Client: This site on a PIN domain-containing protein from Gammaproteobacteria mixes greasy helical side chains with charged ones. How does a binder cover the first kind without stranding the second away from water?

The target: MIHFDTNALIALPHWARAGHPLVKRVVQGEAAAVCAAVWYEYLLGPLADGESELAHAFLSGRVEPMLEEDAVLGAELFNAAGRRRTLRTDALIAAAAIRAGADFVTLNVTDFQPFVVHGLRLVPASLA

The starting minibinder, 72 residues long: MDEIIERLIKKYGSEENFIIAVIAILRRFNSPENEKVVKKLAKLYDKGDYEKAIEEIKEVFKKNKDILEKFK

Folding the sequences together gives this model.
């Protein structure tokens, strides 16, 4: 299971053209998903024609709901990481990925690094 | 058929993106026939044989209008 951050989902068309290893894993049958918070951020756009359809197909429609336990863990992650305003949404996204037991891909590794000690599994986005 | 394929490639932005979208939709409508097509398309994508993958997709759309309708 691979969970995508918003910026990774935005990069998907480019990664597909480049034959990115994470795209190849999903093409070969590994499950890909996002939480609803990521999907919301992605849809804010702007998006070109066909971008959201590609992303939704790539995920096989796996837009996972946010649960009460994500709010609880997300608040704990946010507080443990120093309560920085810029991490409010990231902490919630990280909580969903941890609950899913997923590999998590983001282009903003620095903002998600504090959550690794709490169970977030970061995978490299820059692998060719 | 070629006009439909060209429109879809343009909609998804590239041959690669279109191939990925087709693979994903075939997996959602799983059958022994669709699974066989998915494995073939996944291999062609991995090798970069996009022209061969597009020809395979054309044959799938000719044989199965239900799959083609998913792209409306």
């Amino acid at each position: 299971m691979i969970h995508f951050d918003t910026n990774a989902l935005i990069a998907l068309p480019h990664w597909a053209r480049a034959g990115h290893p994470l795209v190849k894993r999903v093409v070969q049958g590994e499950a890909a998903a996002v939480c609803a918070a990521v999907w919301y951020e992605y849809l804010l756009g702007p998006l070109a024609d066909g971008e959201s359809e590609l992303a939704h197909a790539f995920l096989s429609g796996r837009v996972e709901p946010m649960l009460e336990e994500d709010a609880v863990l997300g608040a704990e992650l946010f507080n443990a990481a120093g309560r920085r305003r810029t991490l409010r949404t990231d902490a919630l996204i990280a909580a969903a990925a941890i609950r899913a037991g997923a590999d998590f891909v983001t282009l903003n590794v620095t903002d998600f690094q504090p959550f690794v000690v709490h169970g977030l599994r970061l995978v490299p986005a820059s692998l060719a | 058929m070629d006009e439909i394929i060209e429109r879809l490639i343009k909609k998804y932005g590239s041959e690669e993106n279109f191939i990925i979208a087709v693979i994903a939709i075939l997996r959602r409508f799983n059958s022994p026939e669709n699974e066989k097509v998915v494995k073939k398309l996944a291999k062609l994508y991995d090798k970069g044989d996009y022209e061969k993958a597009i020809e395979e997709i054309k044959e799938v759309f000719k044989k199965n209008k239900d799959i083609l309708e998913k792209f409306k």

Consultant: Each swap tests that balance against the working design, the best so far. All structures and binding outcomes here are computational predictions, with no experimental measurements behind them.

Client: The first round is Ala42 to Leu, in binder helix 3, where alanine rests against target Val27. Does it do anything to predicted binding?

Consultant: Yes, it weakens it. No reliable bound arrangement emerges, perhaps because leucine needs more room than this contact allows.

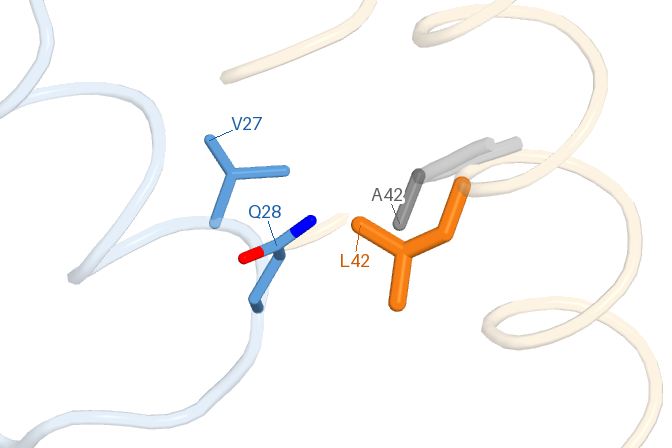
Ala42 to Leu near target Val27 and Gln28, with the old side chain gray, the new one orange and target residues blue. Only one of the repeated predictions is pictured each time, with dashes for its possible hydrogen bonds; the discussion ignores those that don't recur across predictions.

Client: Binder Arg28, in helix 2, lies against target Ser60. Does Arg28 to Lys tighten or loosen the modelled complex?

Consultant: Neither, so arginine stays. Lysine finds no lasting contact, suggesting that this touch on the serine contributes little.

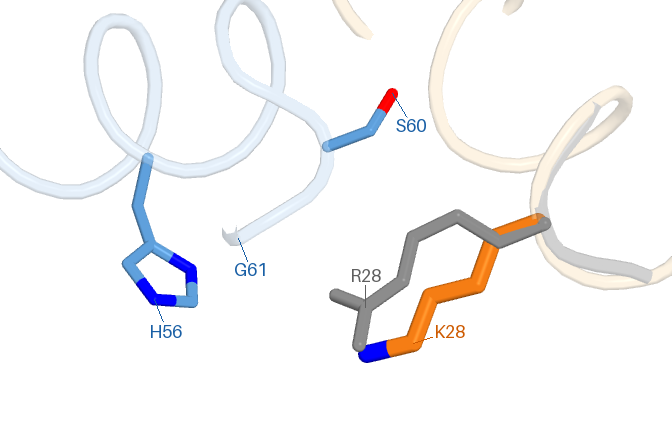
Arg28 to Lys, with target His56, Ser60 and Gly61.

Client: Binder Ile23, also in helix 2, just grazes target Val27. Does Ile23 to Tyr strengthen the predicted hold?

Consultant: No, it gets far weaker, and the binder's placement becomes uncertain. The ring may crowd the interface or disturb the binder's own packing.

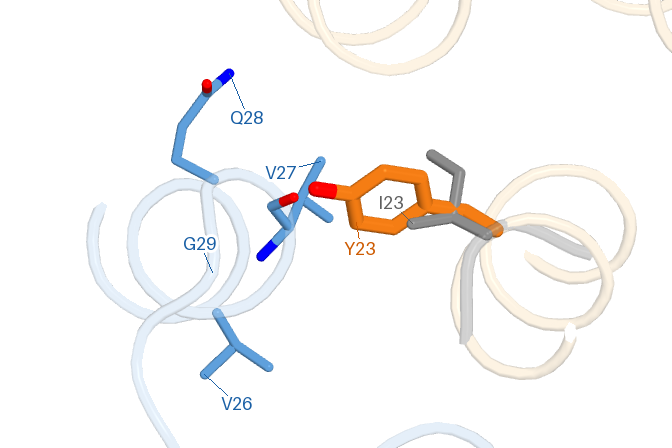
Ile23 to Tyr, overlaid on the earlier pose, with target Val26, Val27, Gln28 and Gly29.

Client: Binder Tyr50, in helix 4, has no consistent contact with the target. Does Tyr50 to Ala affect binding at all?

Consultant: Yes, predicted binding is far stronger, and Ala50 enters the working design. Alanine makes no lasting contact either, so the contacts don't explain the gain. An effect on how the binder's helices settle is possible.

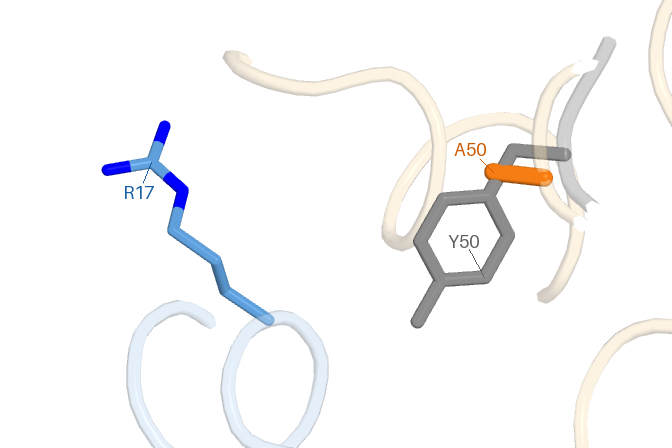
Tyr50 to Ala, with target Arg17.

Client: From helix 2, binder Arg27 hydrogen-bonds to the backbone of target Val26 and Val27. In the model, does Arg27 to Tyr tighten or loosen the complex?

Consultant: It loosens it greatly. Tyrosine bonds to the backbone of target Val27 and Gly29 and leans on that glycine. Binder Arg28 gains contact with target Ser60, but binder Ala42 loses a backbone hydrogen bond to target Gln28. A rigid phenol probably serves these backbone carbonyls less well than a flexible, positive donor.

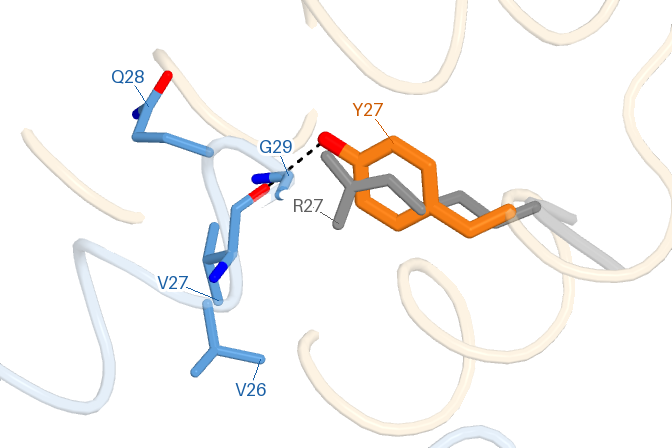
Arg27 to Tyr, with target Val26, Val27, Gln28 and Gly29.

Client: Binder Lys11, in helix 1, forms a salt bridge with target Glu53. Does Lys11 to Ile strengthen the hold?

Consultant: No, computed binding gets weaker. Isoleucine only brushes target Asp49 and Gly50, and losing the charge pair is the likely cost.

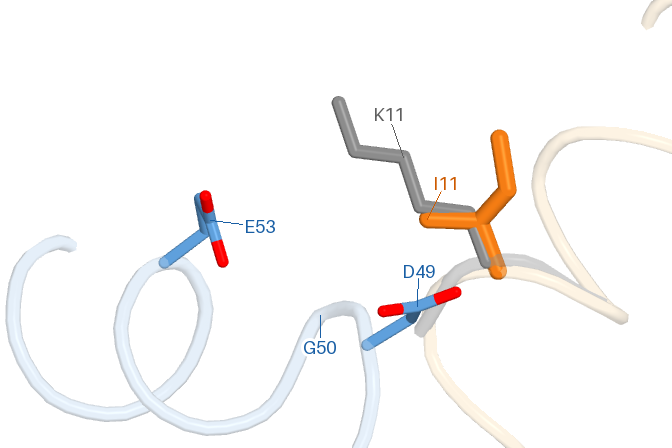
Lys11 to Ile, with target Asp49, Gly50 and Glu53.

Client: Next door, binder Tyr12 lies against target Glu53 and Leu54. Does Tyr12 to His change predicted binding?

Consultant: Yes, it weakens it. Histidine keeps no stable contact, presumably because its smaller, more polar ring covers that surface poorly.

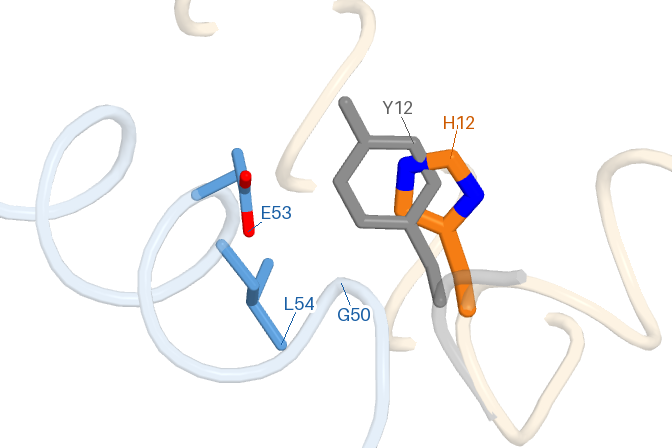
Tyr12 to His, with target Gly50, Glu53 and Leu54.

Client: Binder Ser14, in a loop, lightly touches target Arg17. Does Ser14 to Tyr tighten or loosen the modelled complex?

Consultant: Neither, and serine stays. Tyrosine lies along that arginine and hydrogen-bonds to it, while binder Asn17 trades packing against target Pro13 for a bond to its backbone. The new bonds may only repay those lost to water.

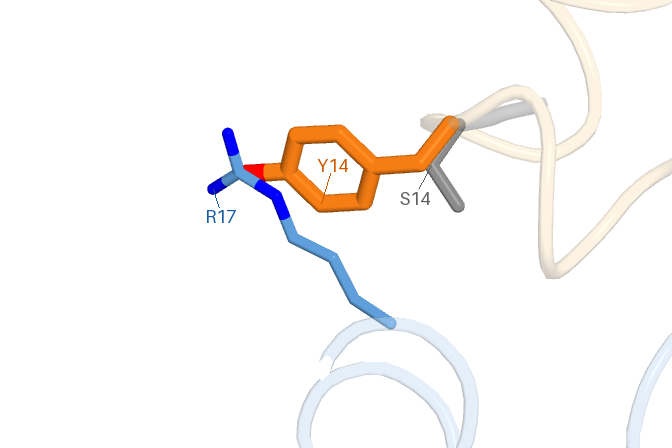
Ser14 to Tyr, with target Arg17.

Client: Binder Asn17, in helix 2, sits against target Pro13 and Leu54. Does Asn17 to Lys strengthen the predicted grip?

Consultant: No, it becomes far weaker, with no dependable docking position. A long, charged side chain probably suits this nonpolar spot badly, especially near target Arg17.

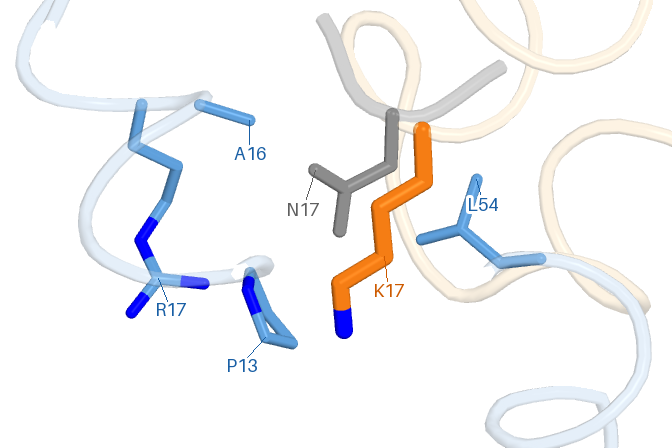
Asn17 to Lys, with target Pro13, Ala16, Arg17 and Leu54.

Client: Binder Asp46, in helix 3, touches target Lys24, its salt-bridge partner in the starting design. Does Asp46 to Arg do anything to binding?

Consultant: Yes, it sharply weakens predicted binding. Arginine still touches the lysine, but binder Ile20 loses target Val27, and binder Ala42 loses its backbone bond to target Gln28. Repulsion between positive charges plausibly shifts this whole edge.

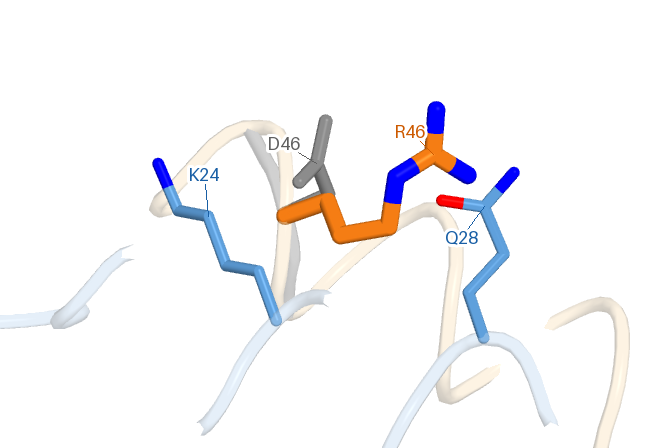
Asp46 to Arg, with target Lys24 and Gln28.

Client: This round returns to binder Arg27 and its bonds to the backbone of target Val26 and Val27. Does Arg27 to Lys tighten or loosen the computed complex?

Consultant: It loosens it. Lysine bonds to the same backbone, while binder Ile20 shifts from target Val27 to Val23. Arginine's broad, flat head may offer a geometry that charge alone cannot replace.

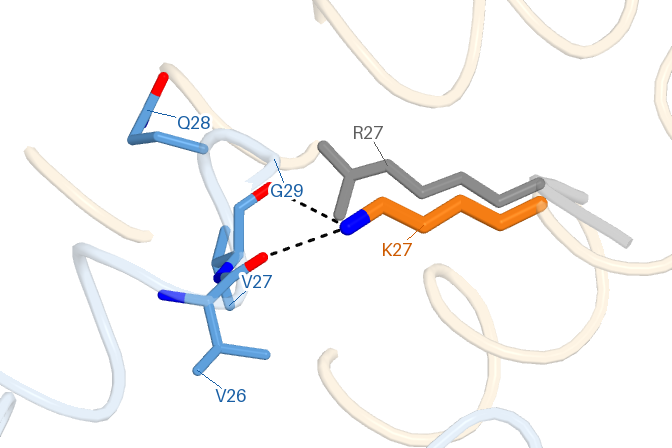
Arg27 to Lys, with target Val26, Val27, Gln28 and Gly29.

Client: Binder Ala24, in helix 2, meets target Ala57. Does Ala24 to Gln strengthen the hold?

Consultant: Yes, predicted binding strengthens, and Gln24 joins the working design. It lies against target Ala57 and Phe58, hydrogen-bonding to the latter's backbone and to target Ser60. Binder Lys11, Ile25 and Arg28 also pick up target Glu53, Ala57 and Ser60, respectively. Glutamine seems to reach polar partners unavailable to alanine.

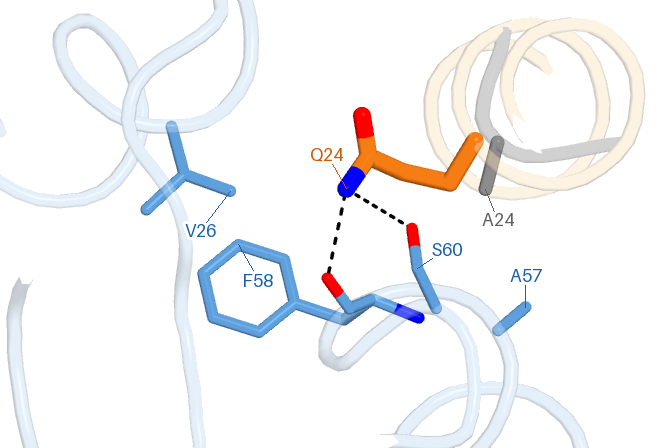
Ala24 to Gln, with target Val26, Ala57, Phe58 and Ser60.

Client: This round pairs Ser14 to Ala with Ile20 to Tyr. The binder's loop serine touches target Arg17, and its helix 2 isoleucine rests on target Ala16 and Val27. Does the pair affect predicted binding?

Consultant: Yes, it weakens it greatly, leaving no trustworthy bound structure. I suspect the ring overfills the isoleucine's space, but neither swap is tested alone.

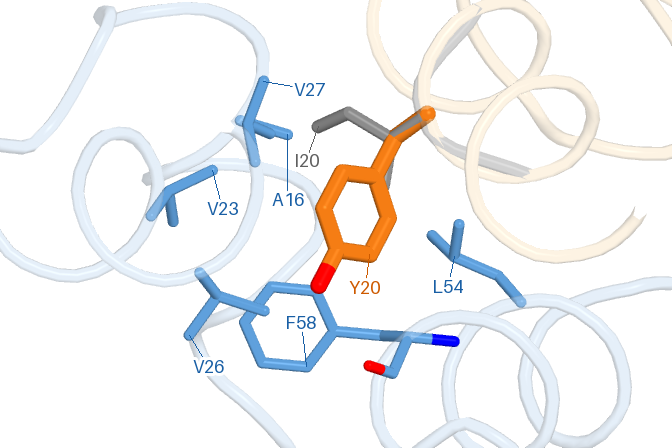
Ile20 to Tyr, overlaid on the earlier pose, with target Ala16, Val23, Val26, Val27, Leu54 and Phe58.

Client: In binder helix 2, Asn17 contacts target Pro13 and Leu54, while Ala21 grazes target Ala57. Together, do Asn17 to Ala and Ala21 to Val tighten or loosen the modelled complex?

Consultant: They tighten it, and both enter the working design. Ala17 keeps target Leu54, and Val21 covers target Leu54 and Ala57. Binder Tyr45 gains target Gly19, while binder Lys11 and Ile25 let go of target Glu53 and Ala57. A better nonpolar fit is likely, though the credit belongs to the pair.

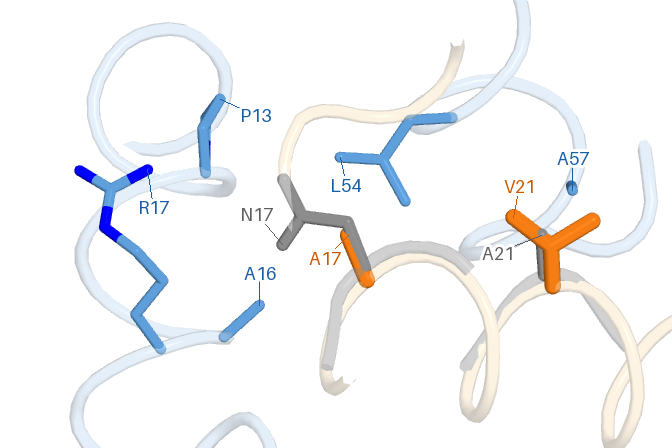
Asn17 to Ala and Ala21 to Val, with target Pro13, Ala16, Arg17, Leu54 and Ala57.

Client: Binder Lys70, in helix 5, has no regular partner on the target. Does Lys70 to Arg strengthen the hold?

Consultant: No, predicted binding stays roughly where it was, and lysine remains. Arginine finds no partner either, apparently being too far away.

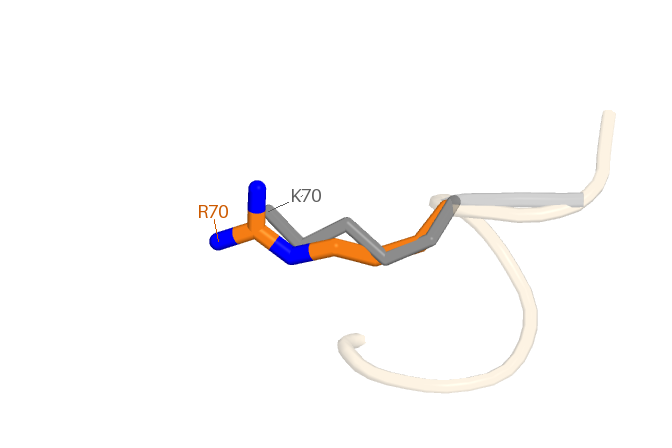
Lys70 to Arg, with no target residue close enough to draw.

Client: Binder Glu16, in helix 2, leans on target Ala16 and Arg17. Does Glu16 to Gln do anything to computed binding?

Consultant: Not really, so glutamate stays. Glutamine keeps both contacts, suggesting that shape matters more here than charge.

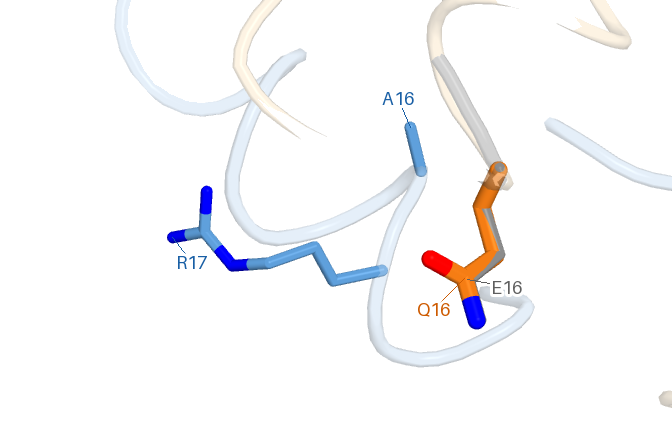
Glu16 to Gln, with target Ala16 and Arg17.

Client: Binder Lys11 now only skims target Asp49 and Gly50. Does Lys11 to Ser tighten or loosen the modelled complex?

Consultant: Neither, and lysine is retained. Serine skims the same residues. Unlike the earlier isoleucine swap, this one has no salt bridge to break, which may explain the difference.

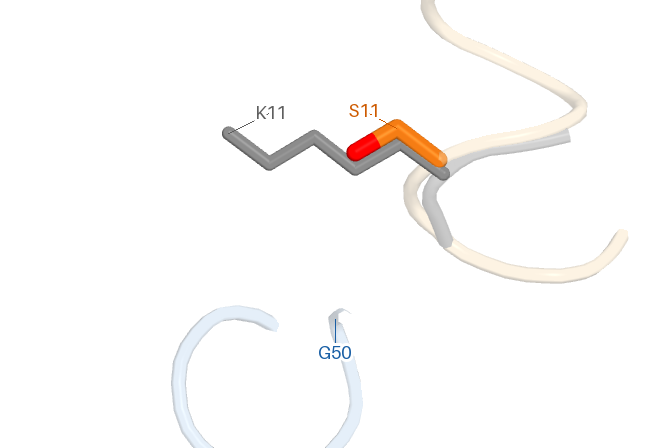
Lys11 to Ser, with target Gly50.

Client: Which design comes out best overall?

Consultant: The one carrying Asn17 to Ala, Ala21 to Val, Ala24 to Gln and Tyr50 to Ala. Its predicted binding is far better than the starting design's, and its interface is modelled with confidence.

Its sequence: MDEIIERLIKKYGSEEAFIIVVIQILRRFNSPENEKVVKKLAKLYDKGDAEKAIEEIKEVFKKNKDILEKFK

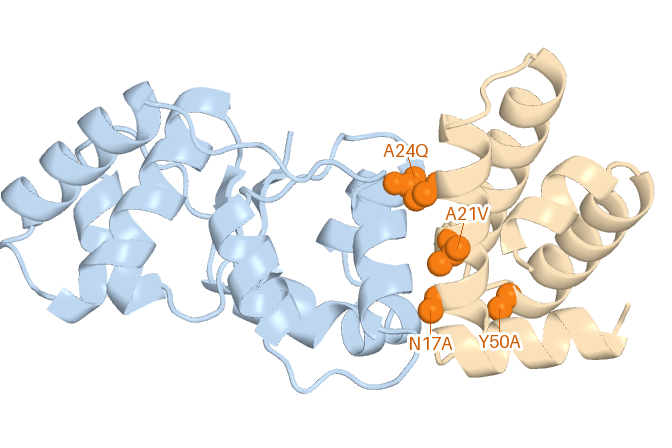
The whole final complex, target pale blue and binder pale orange, with side chains that differ from the start as orange spheres.

Client: So what does this target want from a binder?

Consultant: The predictions favor a closely fitted nonpolar center. Binder Tyr12, Ala17 and Val21 gather around target Leu54, while binder Ile20, Ala42 and Tyr45 cover target Val27 and its surroundings. They also favor hydrogen bonds to the target's backbone, supplied by binder Gln24, Arg27 and Tyr45, and an acidic residue at binder position 46 facing target Lys24. Away from the interface, alanine is preferred over tyrosine at binder position 50, for unclear reasons.

On the binder, they argue against extra bulk at 23 and 42, and possibly 20, against positive charge at 17 and 46, and against giving up the large ring at 12 or the arginine at 27.